# A minibinder on a cyanobacterial fibrillin domain

The starting design was a 72-residue minibinder with four helices and an extended tail, set against a plastid lipid-associated protein/fibrillin domain from an unclassified Synechococcus. None of these binders was made or assayed, so every structure and binding effect here is a computed prediction.

Target sequence: MNQTEQLIELLRKNPKSNLIASLIQEVESCSQVNLDSDADLLKGVWELRWSSSTQPWLKQASWLENIQVLDPQQKKGMNLLRVNGPIGSLAMIAVEAELSVNRDNKVGVQFKKGGWIGPSTNNGWRPKLMKSINQSFPAWLDITAINKTLRICRGNAGTCFALIKRQDLAVTDWIPASPQNVAE

Starting binder: DDQDLLDEFFAMVLESLERSGKSPEVRRSFRRRFREFRRDNPDMTFGRFIAQILNGQYDLDPEQVERLKFDD

The predicted pose of the binder on its target:
């Protein structure tokens, strides 16, 4: 099992392991990210599993998940802090963002709206309240390693984030697909 | 205002826990944690709460967090 597979297993099963930081450095040192060819790997629902930061929100309670939904083809993203469970049953904080994928392996992020989304009603409708966000500074993530399952990135100040792609969640649950009605 | 929006969010979390069938013990534990959070953070606004979540996902500078503005 290679270092990337070892890291993925730890992130899934034991994200508090003190081996993760060194494995991340090894994976980064061997990675060749090229977002010109790798941008499709960004698409997905990503869960934050590990961070080099000590901030409380990065080590939030087991009933909350930190999620990034990315759809680079539509240049859209969504950040979620949600209660564990089925997508439609649980409340969350949501931030809608516009994405820009750059040739220097950065993903620029412009936050557009933020608010809360409530649990689904019996007919599938979800109550929500969203406010416009005024962001007067650049925000970005440097993508330092990526494959179909794992994403490692670093923020503006170098804080490291390790994320796992959620197979049980679909991008279209949060970001509507392009207007193509092929299913008729 | 913004404090009301944060309280509304936590009320929706309680409803979500009940609708998903979480035990009474889990729901009581969340109510206690919510009350303690509000006691310890009496001035927390919804915007500042969102900004802290974004900081946790994007490594924003604390001064950048304060420059995020939320409008109607």
């Amino acid at each position: 099992m290679n270092q990337t597979e070892q890291l993925i297993e730890l992130l899934r099963k034991n994200p508090k392991s003190n081996l993760i930081a060194s494995l991340i450095q090894e994976v980064e040192s061997c990675s060749q990210v090229n977002l010109d060819s790798d941008a499709d790997l960004l698409k997905g629902v990503w869960e934050l599993r590990w961070s080099s930061s000590t901030q409380p929100w990065l080590k939030q309670a087991s009933w909350l998940e930190n999620i990034q939904v990315l759809d680079p083809q539509q240049k859209k993203g969504m950040n979620l802090l949600r209660v564990n469970g089925p997508i439609g049953s649980l409340a969350m904080i949501a931030v809608e963002a516009e994405l820009s994928v750059n040739r220097d392996n950065k993903v620029g992020v412009q936050f557009k709206k933020g608010g809360w989304i409530g649990p689904s009603t019996n007919n599938g409708w979800r109550p929500k309240l969203m406010k416009s966000i005024n962001q007067s500074f650049p925000a970005w993530l440097d993508i330092t390693a990526i494959n179909k399952t794992l994403r490692i990135c670093r923020g503006n100040a170098g804080t490291c984030f390790a994320l796992i792609k959620r197979q049980d969640l679909a991008v279209t649950d949060w970001i509507p697909a392009s207007p193509q009605n092929v299913a008729e | 205002d913004d404090q009301d929006l944060l309280d509304e969010f936590f009320a929706m979390v309680l409803e979500s826990l009940e609708r998903s069938g979480k035990s009474p013990e889990v729901r009581r534990s969340f109510r206690r944690r919510f009350r303690e959070f509000r006691r310890d953070n009496p001035d927390m606004t919804f915007g500042r709460f969102i900004a802290q979540i974004l900081n946790g996902q994007y490594d924003l500078d604390p001064e950048q967090v304060e420059r995020l503005k939320f409008d109607d």

Helices 1 and 3 of the binder lay on a largely hydrophobic stretch of the target's strands, including target I93, V95, F111 and W116. Helix 2 met two tryptophans in a target loop, W57 and W63. Beyond helix 3, binder D59 hydrogen-bonded to the target's A157–T159 segment, helix 4 rested on target F137, and the tail paired backbone to backbone with target S132 and N134.

## The rim at W57 and F137

The predicted verdict on the first mutant, Q52F with R67Q, was essentially unchanged binding. Binder Q52 had both packed against target W57 and hydrogen-bonded to it. Phenylalanine gave up the bond, kept the packing and also reached target Q55, while binder I53 lost touch with target I93. Q67 leaned on target F137 as the arginine had. Neither mutation was kept.

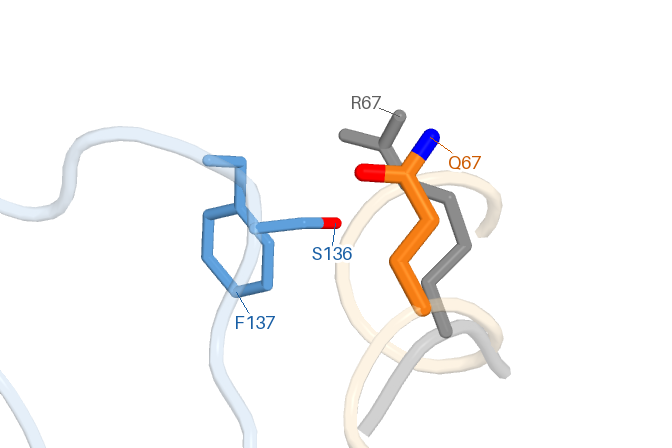
R67Q beside target S136 and F137, with the old side chain in gray, the new one in orange and target residues in blue. These views use one predicted model apiece and draw its polar contacts as dashes; a bond that most other predictions lack is treated as absent in the text.

Q52R with D71H, compared with the starting design, produced about equivalent binding in the model and was also set aside. Arginine still lay against target W57, without the hydrogen bond. H71 added packing on target S132 and preserved the backbone bond to it, which needs no particular side chain.

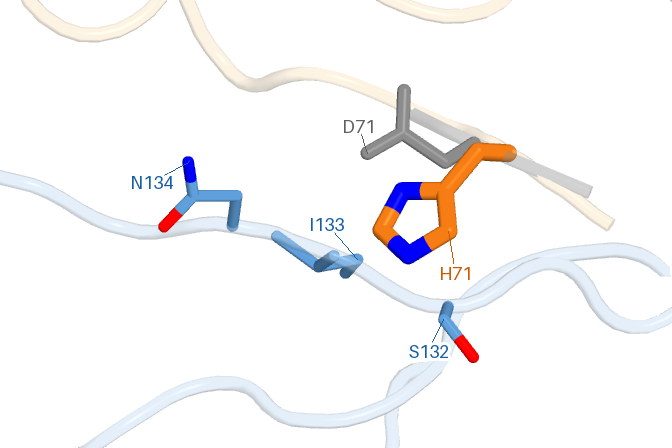
D71H near target S132, I133 and N134.

If L17A and Q52R were made together, binding would probably be little affected. The short alanine left target V83 and only grazed L90, but binder F9 picked up V83, perhaps compensating. R52 again packed on target W57. With glutamine, phenylalanine and arginine all tolerated at position 52, its hydrogen bond looked dispensable. The starting design remained the best design so far.

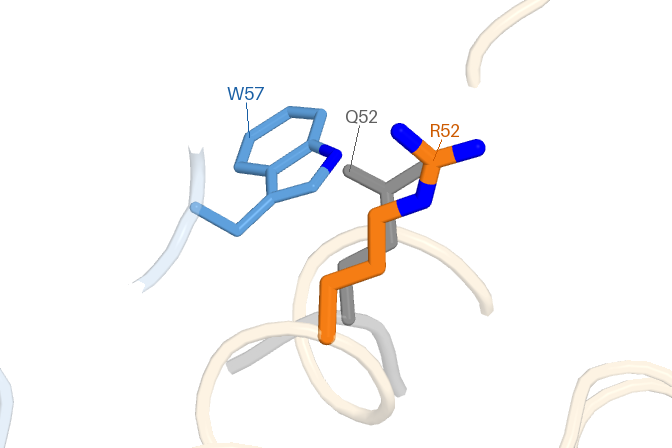
Q52R next to target W57.

## Hydrophobic side chains on the three long helices

With V13R and Y58F introduced, the computed verdict was impaired binding, and the pair was dropped. The mutant could not be placed reliably on the target, so its contacts were unknown. Binder V13 had sat at the edge of target W63, V83 and A91, a nonpolar setting for a long, charged arginine. Y58 had packed against target V109, F111 and L141 and hydrogen-bonded to N79, which a phenylalanine side chain cannot do. Either mutation could have been responsible.

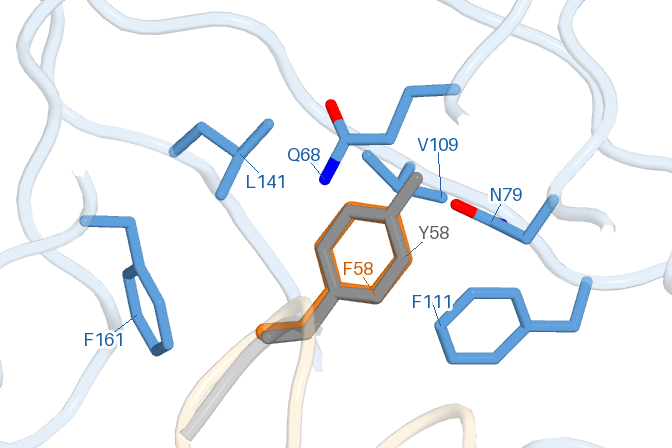
Y58F among target Q68, N79, V109, F111, L141 and F161.

The predicted effect of F46Y was neutral. Binder F46 had packed on target I93, G115 and W116. Tyrosine traded I93 for L129 and K131 and hydrogen-bonded to the backbone of W116 and L129. Burying a hydroxyl costs it its bonds to water, which may explain why the new bonds brought no net gain. Phenylalanine stayed.

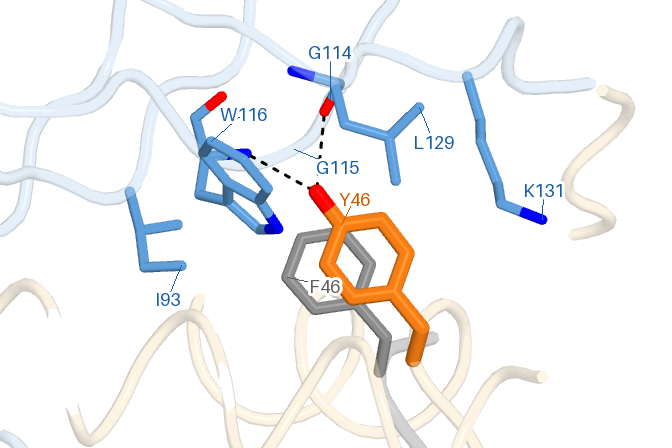
F46Y with target I93, G114, G115, W116, L129 and K131.

The binder with F37I was a stronger predicted hit and became the best design so far. Both side chains packed on target W57, so the contacts did not explain the gain. The smaller, branched isoleucine may simply have fitted better between helix 2 and the indole ring.

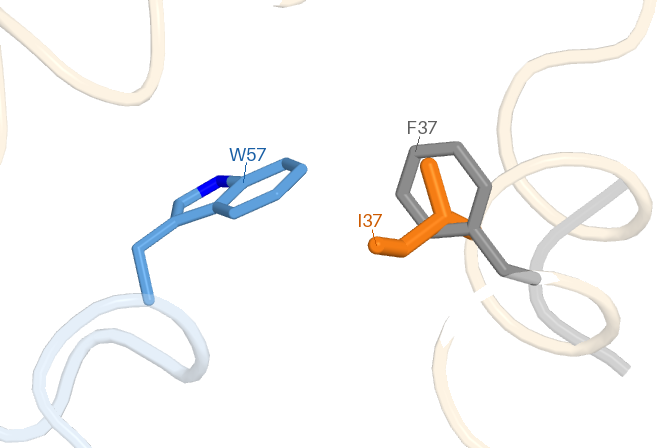
F37I beside target W57, with the old binder laid onto the new pose.

## The binder's loops and the W116 and W63 patches

The modelled verdict on K22V with D59L was reduced binding. Binder D59 had hydrogen-bonded to the backbone of target A157, G158 and T159 and to the T159 side chain. A carboxylate is well suited to gathering such donors, whereas leucine accepted no bonds and touched only G155. Meanwhile, V22 exchanged the lysine's bond to the target N84 backbone for packing on P86. Both mutations removed polar links, so their shares of the loss were unclear, and both were discarded.

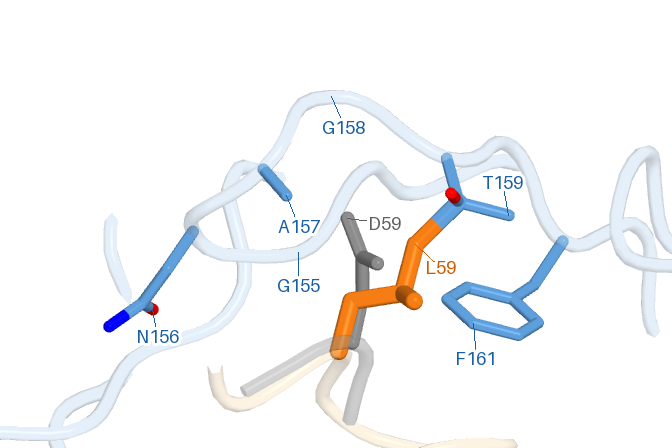
D59L against target G155 through T159 and F161.

F9Y with S29E, compared with the best design so far, produced tighter predicted binding, and both were carried forward. Y9 kept the phenylalanine's packing on target M92, I93 and W116. E29 still lay against target W63, though without the serine's hydrogen bond. The new contacts came from binder R33, which packed on target W57 and bonded to the backbone of W57 and K59. A glutamate one helical turn away might have steadied that arginine, but neither mutation was tried alone.

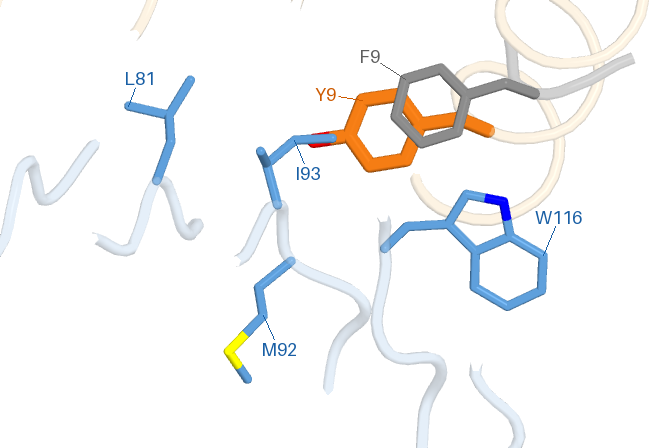
F9Y with target L81, M92, I93 and W116.

If L60Y were made, binding would probably be severely compromised, so leucine was retained. Binder L60 had packed on target F137, and tyrosine extended to F111 and A139 as well. Yet binder R33 lost its hold on target W57, some way off. The larger ring may have shifted the whole binder, a reminder that more local contact need not mean a better fit.

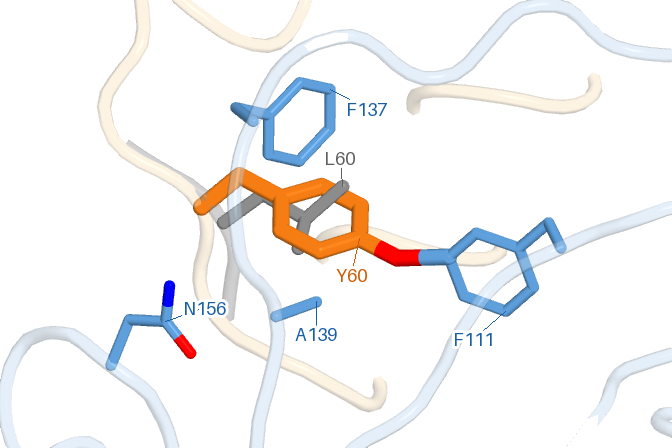
L60Y near target F111, F137, A139 and N156.

## Helix 3 and the tail

With R19S and L54P introduced, the predicted verdict was strong impairment, and neither was kept. Position 19 had no stable target contact in either version. Binder L54 had packed on target N79, V95 and F111. Proline touched I93 and V95 and made a backbone bond to N79 but lost F111, and binder F49 came away from target W57. Proline lacks the amide hydrogen that a helix relies on, making distortion of helix 3 the likelier cause.

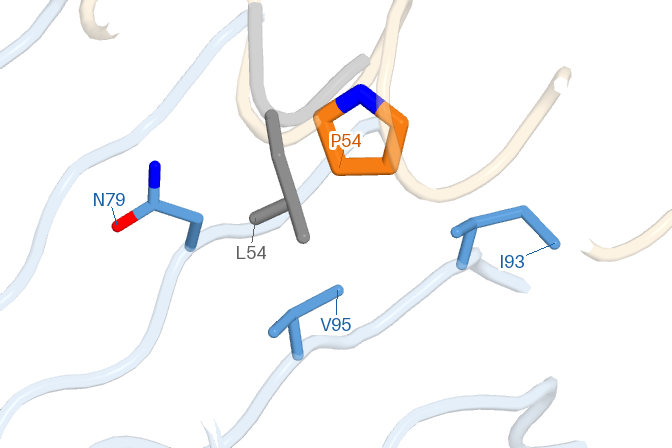
L54P with target N79, I93 and V95, the old binder laid onto the new pose.

The computed effect of F46L with G56A was favorable, and this mutant became the best design so far. L46 kept target W116 but released I93 and G115, while binder Y9 gained A91. A56, like the glycine, only brushed target L58 and F161. Alanine generally stabilizes a helix relative to glycine, and leucine may have eased crowding, but the gain could be credited only to the pair.

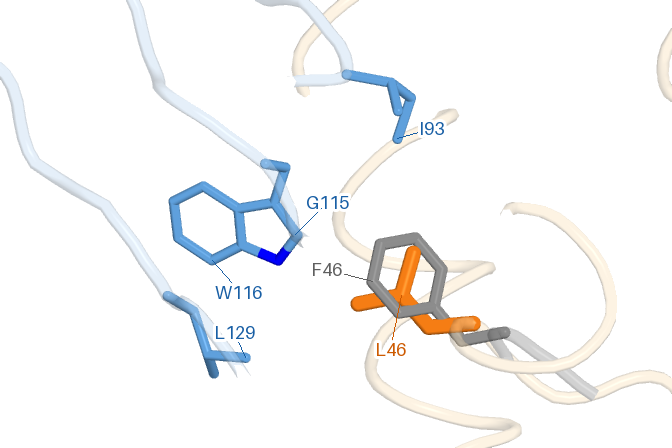
F46L with target I93, G115, W116 and L129.

The binder with Q57D and K69E was a much weaker predicted hit and was not pursued. Binder Q57 had hydrogen-bonded to and packed against target N66 and N79. The shorter, charged aspartate kept the bonds but lost the packing. E69 retained the backbone pairing with target N134 and added a hydrogen bond to it. Farther away, binder Y9, K22 and E29 lost contact with target A91, N84 and W63, respectively.

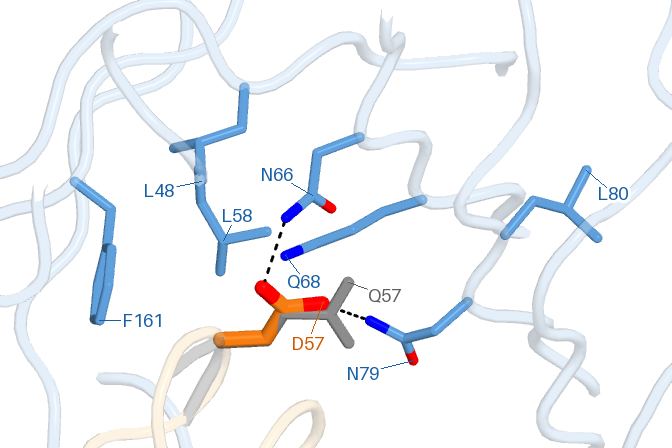
Q57D among target L48, L58, N66, Q68, N79, L80 and F161.

The predicted verdict on K69E alone was unchanged binding, and lysine stayed. The backbone bond to target N134 survived the charge reversal. This pointed to Q57D as the source of the previous loss, perhaps because a carboxylate was costly to bury there.

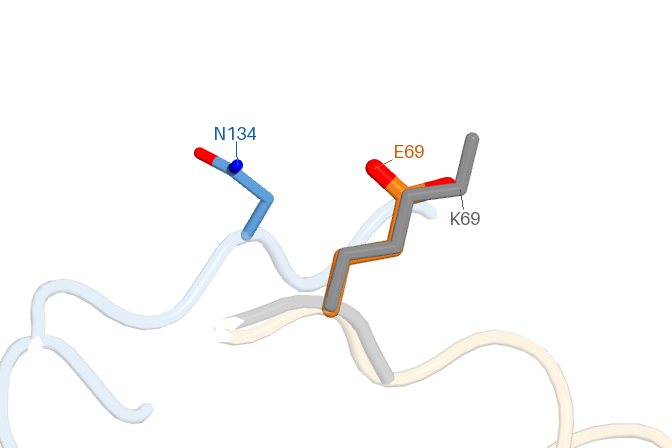
K69E beside target N134.

E66D with K69E, compared with the best design so far, produced equivalent modelled binding and was not adopted. Neither acid at binder position 66 engaged the target steadily, and position 69 again held target N134 through its backbone.

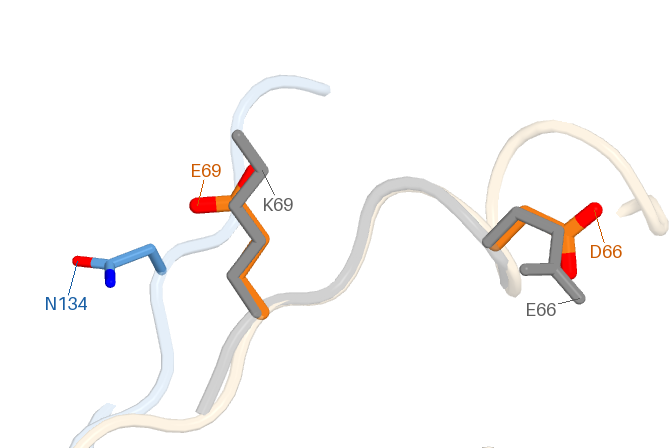
K69E and E66D, with target N134.

If I53V and L54W were made, binding would probably be badly compromised, and the pair was rejected. Valine kept the isoleucine's contacts with target W57 and L81 but fell short of I93. Tryptophan left the leucine's site on target V95 and F111 and lay against N79 instead, suggesting that it was too bulky. Binder D2 also lost its salt bridge to target K131. Both replacements of L54 came with large predicted losses, though each had a companion mutation.

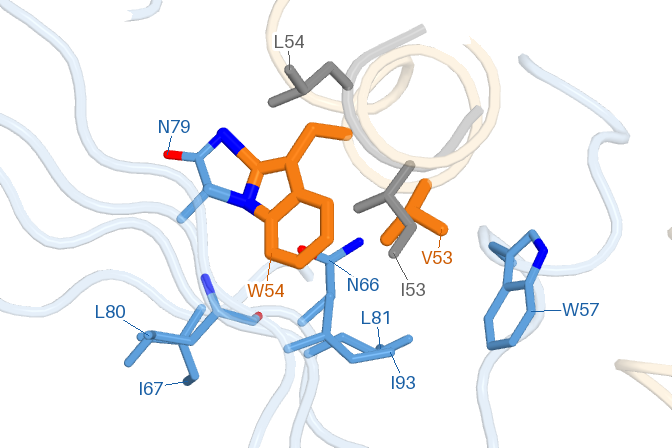
L54W and I53V with target W57, N66, I67, N79, L80, L81 and I93.

## The interface as a whole

The best design overall carried F9Y, S29E, F37I, F46L and G56A. It was predicted to bind far better than the starting design, with a confidently modelled interface.

Final binder: DDQDLLDEYFAMVLESLERSGKSPEVRREFRRRFREIRRDNPDMTLGRFIAQILNAQYDLDPEQVERLKFDD

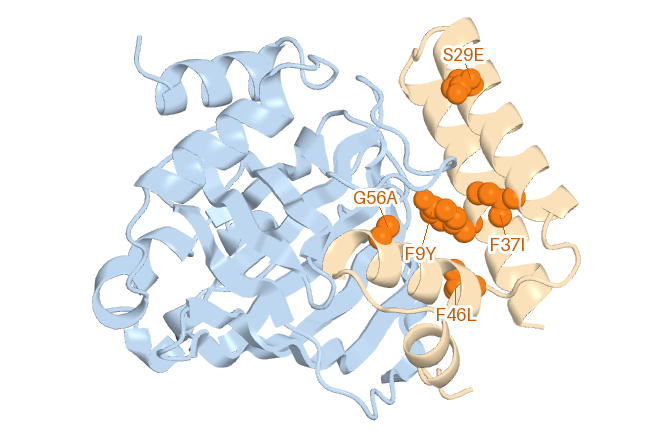
The final complex, with the target in pale blue, the binder in pale orange and the side chains that differ from the start as orange spheres.

The predictions favored a closely fitted hydrophobic center: binder Y9 and L46 on target W116, F49 and I53 on I93, and L54 on V95 and F111, within an intact helix 3. Beside it, they favored medium-sized aliphatic side chains at I37, on target W57, and L60, on target F137, with R33 reaching the W57 loop and E29 against W63. The polar residues worth preserving appeared to be binder Q57 at target N66 and N79, Y58 at N79, and D59 at A157–T159, although the evidence came from paired mutations.

Binder positions 52, 66, 67, 69 and 71 tolerated the substitutions tried, with 69 and 71 gripping mainly through backbone. The predictions argued against tyrosine at 60 and aspartate at 57 and, less directly, against proline or tryptophan at 54, arginine at 13, and removing the polar groups at 22, 58 or 59.